The target is a bacterial methylated-DNA--protein-cysteine methyltransferase: MYNARKEVFTMKYTTPFGPIWLAASDKGITEVAFEPLPESENNVLLQQASRQLSEYFAGTRRHFELPLDYQGTAFQEAAWQGLLTIPYGTTWNYQELATAIGRPKAIRAVGQANRRNPLAILIPCHRVIGKNGKMTGYGGPSEAGLRFKEQLLALERQSRQSS

The starting design is an 81-residue minibinder: SFAALLIAMTKNELVRMVDSEFDRRLQELVAQLPSASGEGRMELIKQIVQLKGEQTREIRRLLKERAAALAEAGIEPGDDQ

Computed backbone of the complex, before any changes:
């Protein structure tokens, strides 16, 4: 009964808005979590991610140069790729995201894919808001997750105005 | 030569060069978003998506050309170069 698991590396990263936990494989970053991940060794990819996150929160980095190793349904991956096209410091609504990925009728499905984003911050789900301007529910503690998204948007908007 | 230039750069340096060129064009589109609505805004969003696709294709093209230039020169490609 042999079943080799993919080696996983983890680290904690403290943002100005609270701690996050990162996971990586040898291929790329696999998870950004808002609760502790099992302890494991750091690796070079996580060290790169930590440096780039520090630059991002300092307002000097606007896009990440990191390999991302996420897995989902074909539709989920299309939605997450669509999120990556939303420019820093801007927001799109769910209808705009659905249209951008060639699925203009799939607004609810894009919203569900956005909530299941495995790589918060790195895949910018915080850049999508409801058509009425409301940010939609975060799956965990709803007020803390919503506040975190608002803080990311505020950071990005202030950084755009300062540069 | 162009081949010599490609060999002299790491993969990351090449990607950053392309990203920098495309970022200038991206910012021109982004500057129009705050004042855009309706069909005009959707047209800008489509242009941003197209630009990101062009960027990806250009990176892929240049990395392929770099790999060919290294092979022609008898140089082993490095993962981090």
């Amino acid at each position: 009964m042999y079943n080799a698991r993919k080696e996983v590396f983890t680290m904690k990263y403290t943002t100005p808005f609270g701690p996050i936990w990162l996971a990586a494989s040898d291929k790329g970053i696999t998870e950004v979590a808002f609760e502790p991940l099992p302890e494991s060794e750091n690796n070079v990819l996580l060290q790169q991610a930590s440096r780039q996150l520090s630059e991002y929160f300092a307002g000097t980095r606007r896009h990440f140069e990191l390999p991302l190793d996420y897995q989902g349904t074909a539709f989920q991956e299309a939605a997450w790729q669509g999120l990556l096209t939303i420019p820093y410091g801007t927001t799109w609504n769910y209808q705009e995201l659905a249209t951008a990925i060639g699925r203009p009728k799939a607004i609810r499905a894009v919203g569900q894919a956005n909530r299941r984003n495995p790589l918060a911050i790195l895949i910018p789900c915080h850049r999508v808001i409801g058509k009425n301007g409301k940010m939609t529910g975060y799956g965990g503690p709803s007020e803390a997750g919503l506040r975190f998204k608002e803080q990311l948007l505020a950071l990005e908007r202030q950084s755009r105005q300062s540069s | 030569s162009f081949a010599a230039l490609l060999i002299a750069m790491t993969k990351n340096e090449l990607v950053r060069m392309v990203d920098s060129e495309f970022d200038r064009r991206l910012q021109e589109l982004v500057a129009q978003l705050p004042s855009a609505s309706g069909e005009g805004r959707m047209e800008l969003i489509k242009q941003i998506v197209q630009l990101k696709g062009e960027q990806t294709r250009e990176i892929r093209r240049l990395l392929k050309e770099r790999a060919a230039a290294l092979a022609e020169a008898g140089i082993e490609p490095g993962d981090d170069q």

The site on the target includes Thr60, Arg61, Arg62, His63, Glu65, Pro87, Thr90 and Trp92 in loops, and Glu55, Thr85, Glu96, Thr99, Ala100 and Arg160 in helices. The binder faces it with its second and third helices. All structures and outcomes here are computed, and experiments might show different effects on binding. Each trial makes replacements in the incumbent, the best design so far, and is compared with it.

Trial 1. What does I45M do in the binder's third helix?

Result: The variant is far less likely to bind, by the model. Ile45 rests against the target's Trp92 and Glu96, whereas with methionine the binder cannot be placed reliably. This spot may need a compact, branched side chain rather than a long, flexible one. The starting design remains the incumbent.

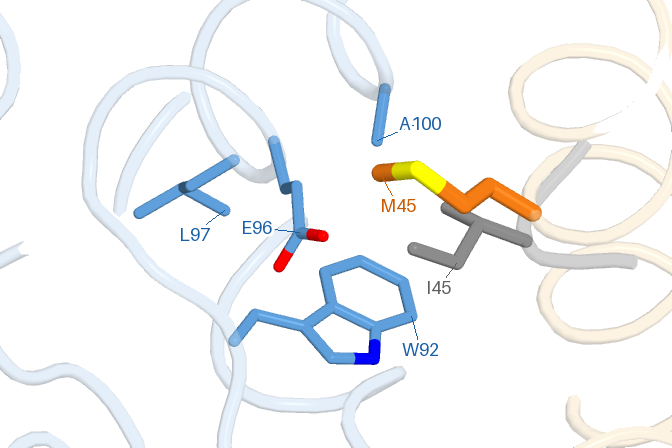
I45M beside the target's Trp92, Glu96, Leu97 and Ala100, with the old side chain gray, the new one orange and target residues blue. The close-ups each come from a single predicted structure, whose polar contacts are dashed; only those that persist from model to model count as bonds in the text.

Trial 2. How does N12L + Q27M, in the second helix, affect the design?

Result: A weaker binder is expected, and neither replacement is kept. Leu12 touches the target's Glu65, where Asn12 had no lasting partner. Met27, however, gives up the hydrogen bond from Gln27 to the target's Arg160 and finds nothing in return. That loss may outweigh the gain, though the two are not tested separately.

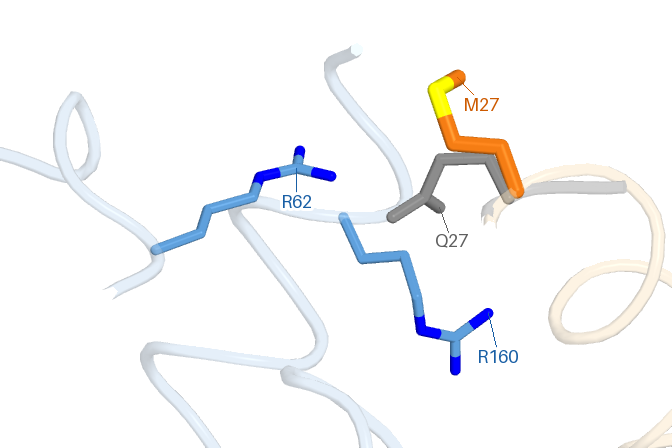
Q27M with the target's Arg62 and Arg160.

Trial 3. What follows from K11R, also in the second helix?

Result: Predicted binding is about the same. Both side chains are positive and neither holds a contact with the target, so the interface has little reason to change. Lys11 stays.

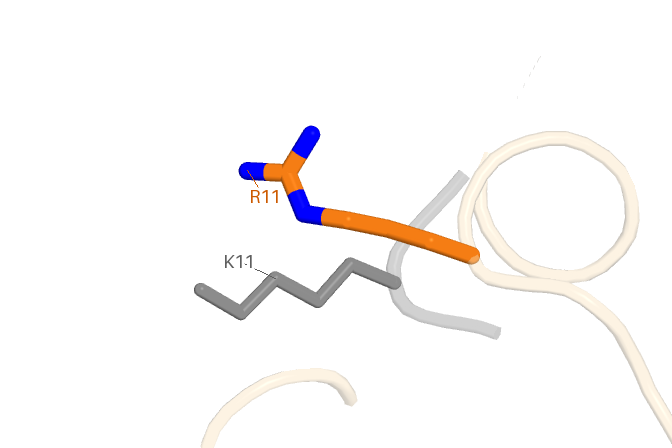
K11R, with no target residue near enough to be drawn.

Trial 4. How does the third helix take R41K + M42A?

Result: By the model, this design is more likely to bind, and it becomes the incumbent. Lys41 keeps the packing and salt bridge that Arg41 made with the target's Glu96, but drops the hydrogen bond to the backbone of target Thr91. Met42 lay against the target's Glu96 and Thr99, while Ala42 only grazes Thr99.

The binder shifts. Its Asn12 now hydrogen-bonds to the target's Thr60 backbone, its Asp19 bonds to target His63, and its Val30 takes over from Leu33 against target Thr90. The smaller side chains may let it settle better, but this trial cannot divide the credit between them.

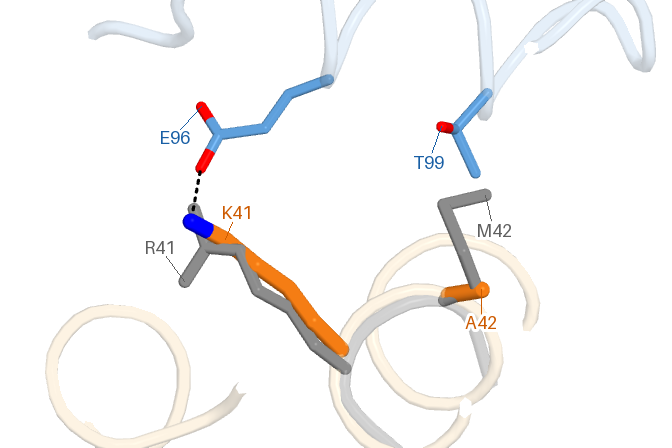
R41K + M42A near the target's Glu96 and Thr99, with the old binder laid onto the new pose.

Trial 5. What comes of L63W + D79E, in the third helix and a loop near the binder's end?

Result: The pair is expected to weaken binding and is set aside. In the incumbent, Leu63 leans on the target's Glu65 and Asp79 forms a salt bridge with the target's Arg51. Neither of the larger replacements keeps its partner, although glutamate preserves the charge. The binder's Asn12 also loses its bond to target Thr60. Either replacement could be responsible.

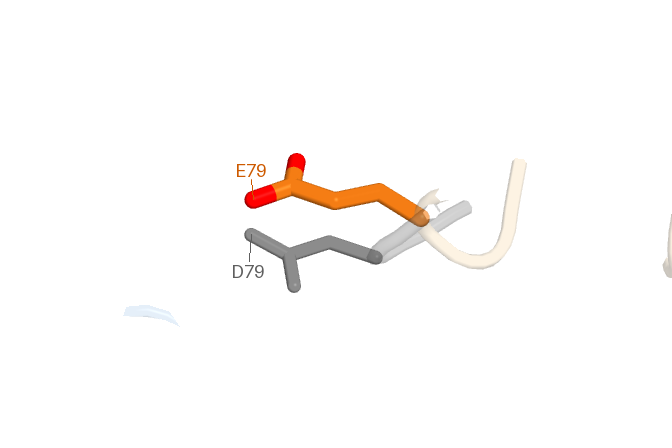
D79E, with the old binder laid onto the new pose and no target residue near enough to be drawn.

Trial 6. What is the effect of V15H in the second helix?

Result: The model makes binding more likely, and His15 joins the incumbent. Val15 only brushed the target's His63. Histidine lies against both His63 and Glu65 of the target and hydrogen-bonds to Glu65, so a longer reach and a polar ring seem to suit this loop. The binder's Asp19 also packs against target His63, while its Val49 loses touch with target Thr85.

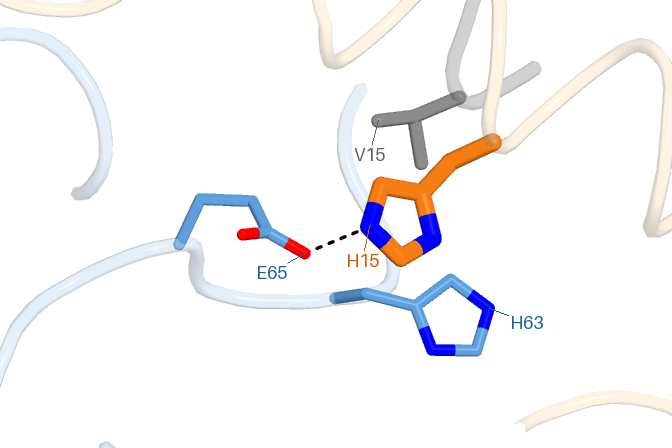
V15H with the target's His63 and Glu65.

Trial 7. How does K11H + A42Y, one replacement in each interface helix, fare?

Result: This is expected to be a much weaker binder, and the incumbent stands. Lys11 had come to rest on the target's Glu65, and Ala42 sat just at the edge of the target's Thr99. The variant has no dependable bound arrangement. Tyrosine may crowd the target's helix, but the change at position 11 could also matter.

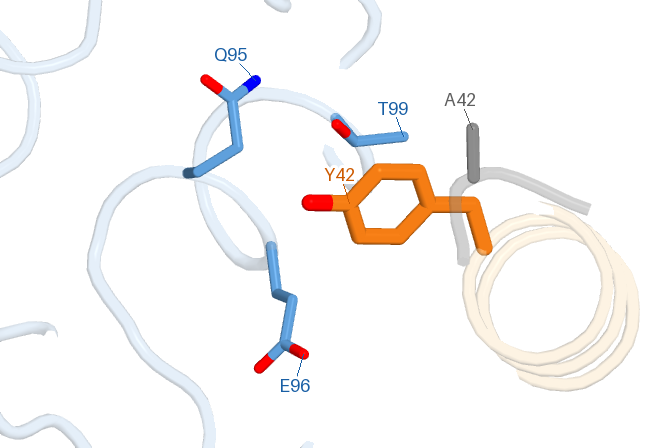
A42Y with the target's Gln95, Glu96 and Thr99.

Trial 8. What does N12L + Q27M do to the present incumbent?

Result: This time a stronger binder is expected, and both replacements are carried forward. Asn12 touched the target's Arg61 and bonded to its Thr60 backbone. Leu12 trades that bond for packing across the target's Glu55, Thr60 and Arg61, whose carbon atoms can offer a nonpolar surface. Gln27 merely touched target Arg160, while Met27 also reaches target Pro87 and Thr90.

Elsewhere, the binder's Asp23 gains a salt bridge to target Arg160, Lys52 bonds to target His63, and Val49 returns to target Thr85. The binder's His15 and Asp19 stop packing on target His63, and His15 loses its hydrogen bond. The contrast with trial 2 probably reflects the intervening changes: the pose has moved, and Gln27 no longer has a hydrogen bond to lose.

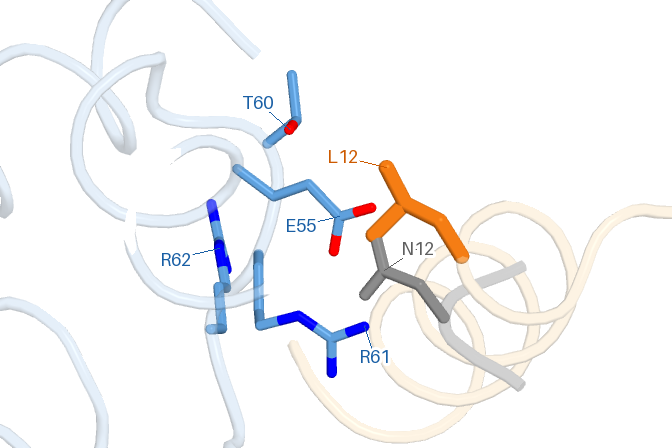
N12L with the target's Glu55, Thr60, Arg61 and Arg62.

Trial 9. What happens with K52A + R60Y in the third helix?

Result: Binding is much less likely, by the model, so both are discarded. Ala52 still touches the target's Thr85 but cannot make the hydrogen bond that Lys52 made to target His63. Tyr60 bonds to the target's Leu66 backbone, where the binder's Arg60 had no partner. The binder's Gln55 and Ile59 pick up target His63 and Glu65 respectively, but Leu12 loses all three of its contacts. The gains apparently do not repay the losses, whichever replacement causes them.

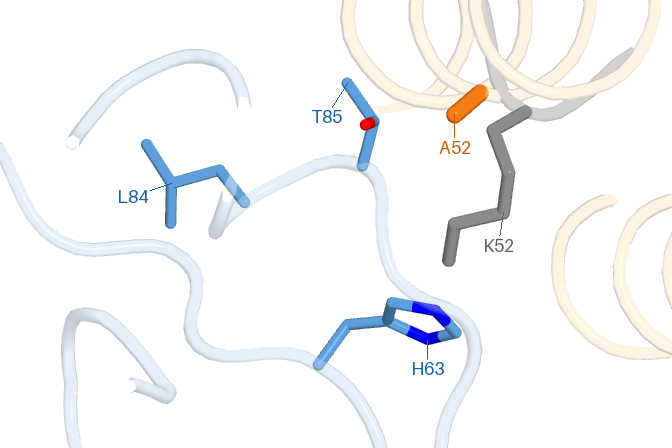
K52A with the target's His63, Leu84 and Thr85.

Trial 10. What does Q55E change in the third helix?

Result: The design is about as likely to bind as before, by the model. The binder's Gln55 hardly reaches the target's His63, while Glu55 in its place forms a hydrogen bond to it. The cost of drawing a charged group out of water may cancel the benefit. Glutamine is retained.

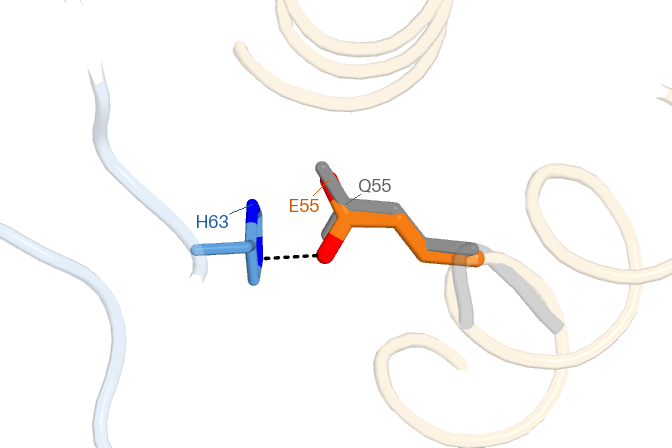
Q55E with the target's His63.

Trial 11. How does I59V, one turn further along, compare?

Result: No real change in binding is expected. Valine is one carbon smaller than isoleucine, and neither maintains contact with the target. Ile59 stays.

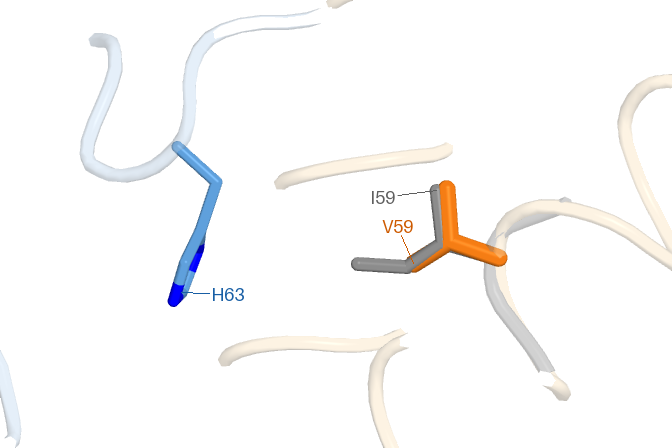
I59V with the target's His63.

Trial 12. What is the outcome of K41R + V49A in the third helix?

Result: A far weaker binder is expected, and the incumbent is unchanged. Arg41, like Lys41, packs and forms a salt bridge with the target's Glu96. Val49 spans the target's Thr85 and Ala100, whereas Ala49 reaches only Thr85. That small loss of packing may contribute, but the contacts do not explain so large a drop or show which replacement causes it.

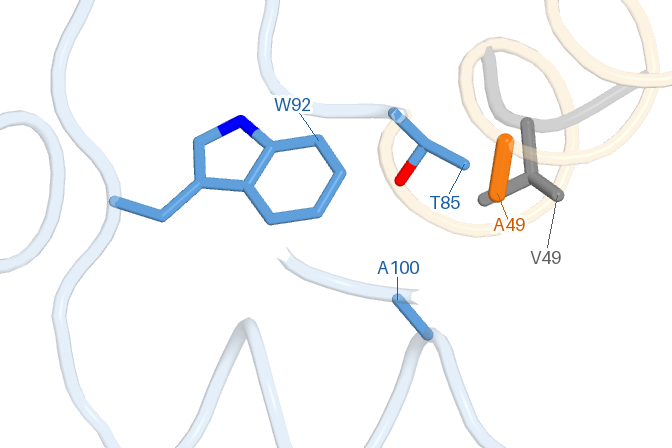
V49A with the target's Thr85, Trp92 and Ala100.

Trial 13. What does K11R + R60T do across the two helices?

Result: The model sees about the same likelihood of binding, and neither replacement is adopted. Unlike Lys11, Arg11 forms a salt bridge with the target's Glu65, and the binder's His15 regains its hydrogen bond to that residue. Binder position 60 has no steady partner either way. The added polar contacts may be worth little because water competes for them.

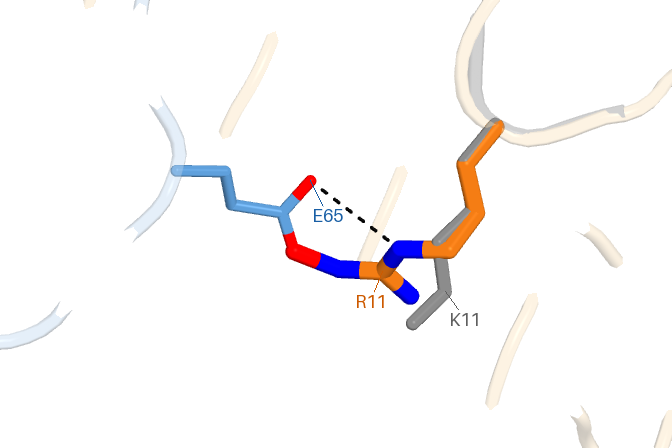
K11R with the target's Glu65.

Trial 14. How does I59L affect the third helix's fit?

Result: Expected binding is essentially unchanged. Leucine, like isoleucine and valine, makes no lasting contact with the target from here, which probably explains why the three are interchangeable. The incumbent keeps Ile59.

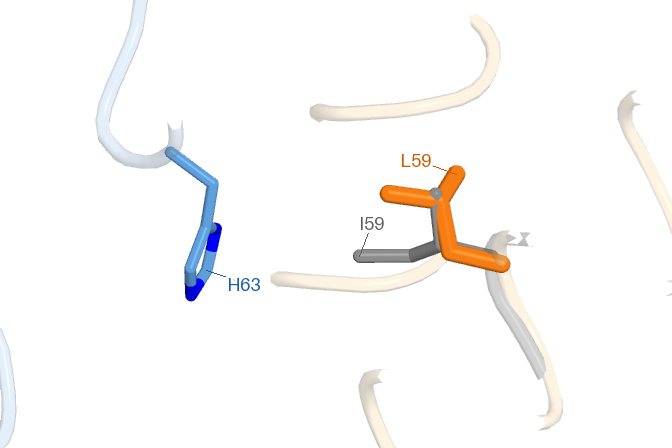
I59L with the target's His63.

Trial 15. What does K41R do on its own?

Result: It makes the design far less likely to bind, by the model, and Lys41 stays. Arginine keeps lysine's contacts with the target's Glu96 and adds a hydrogen bond to the target's Thr91 backbone. Yet across the interface, the binder's Leu12 comes away from the target's Glu55, Thr60 and Arg61. The bulkier tip may seat the binder less well. This replacement could also suffice to explain trial 12, although Leu12 kept its contacts there, so their loss cannot be the whole reason.

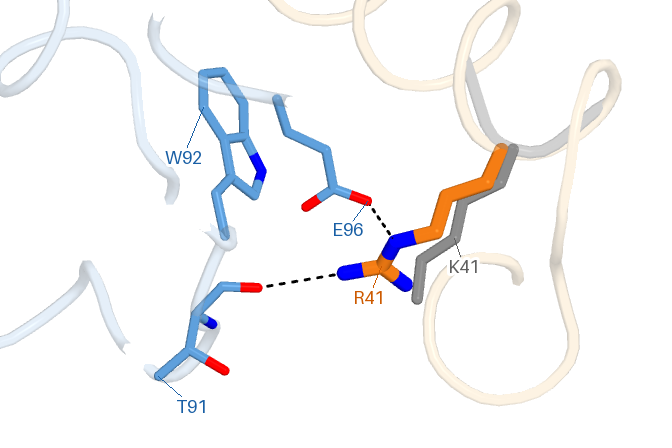
K41R near the target's Thr91, Trp92 and Glu96, with the old binder laid onto the new pose.

Trial 16. What comes of K41R + I59R?

Result: The variant is expected to be a much weaker binder, and it is dropped. Arg41 again adds the bond to the target's Thr91 backbone while holding its Glu96. Arg59 makes a salt bridge with target Glu65, where Ile59 had no partner. The pose shifts, and the binder's Leu12 again loses its three contacts. The extra salt bridge does not appear to make up for arginine at position 41.

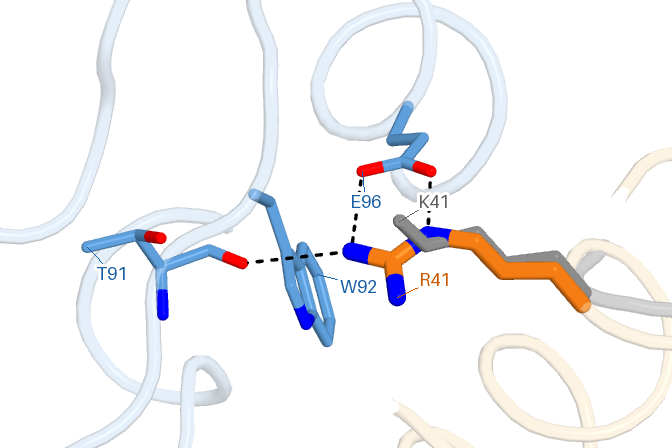
K41R in the double variant, near the target's Thr91, Trp92 and Glu96, with the old binder laid onto the new pose.

The best design overall comes from trial 8 and carries N12L + V15H + Q27M + R41K + M42A. It is expected to be a far stronger binder than the starting design, and its interface is predicted with confidence.

Its sequence is: SFAALLIAMTKLELHRMVDSEFDRRLMELVAQLPSASGEGKAELIKQIVQLKGEQTREIRRLLKERAAALAEAGIEPGDDQ

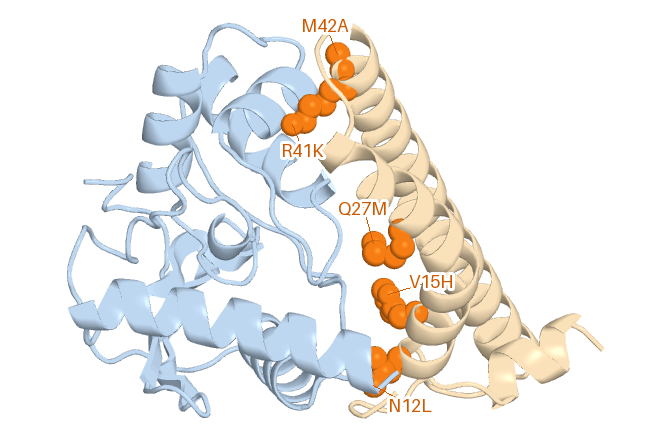
The whole final complex, with the target pale blue, the binder pale orange and the side chains that differ from the start as orange spheres.

For this target, the predictions favor a binder that holds both ends of the site. On the third helix, they favor lysine at position 41 against the target's Glu96, with a small alanine next door at 42. Branched Ile45 suits the surface formed by the target's Trp92, Glu96, Thr99 and Ala100. The binder's Ile48 and Val49 extend this nonpolar packing to target Pro87 and Thr85, while its Lys52 bonds to target His63 and its Leu63 touches target Glu65.

On the second helix, the predictions favor histidine at 15 beside the target's Glu65. They also favor nonpolar Leu12 against the target's Glu55, Thr60 and Arg61, together with Met27 against its Pro87, Thr90 and Arg160, though this pair helps only after the changes at 15, 41 and 42. The binder's Arg16, Asp19 and Asp23 supply polar contacts to the target's Thr60 backbone, His63, and Arg62 and Arg160, respectively.

The clearest things to avoid, by the model, are methionine at binder position 45 and arginine at 41. Bulky rings at 42 or 63 and alanine at 49 or 52 are suspect, but each is tried only with a second replacement. Added polar contacts from positions 11 and 55 bring no predicted gain, so a new bond is best judged by how the whole interface responds.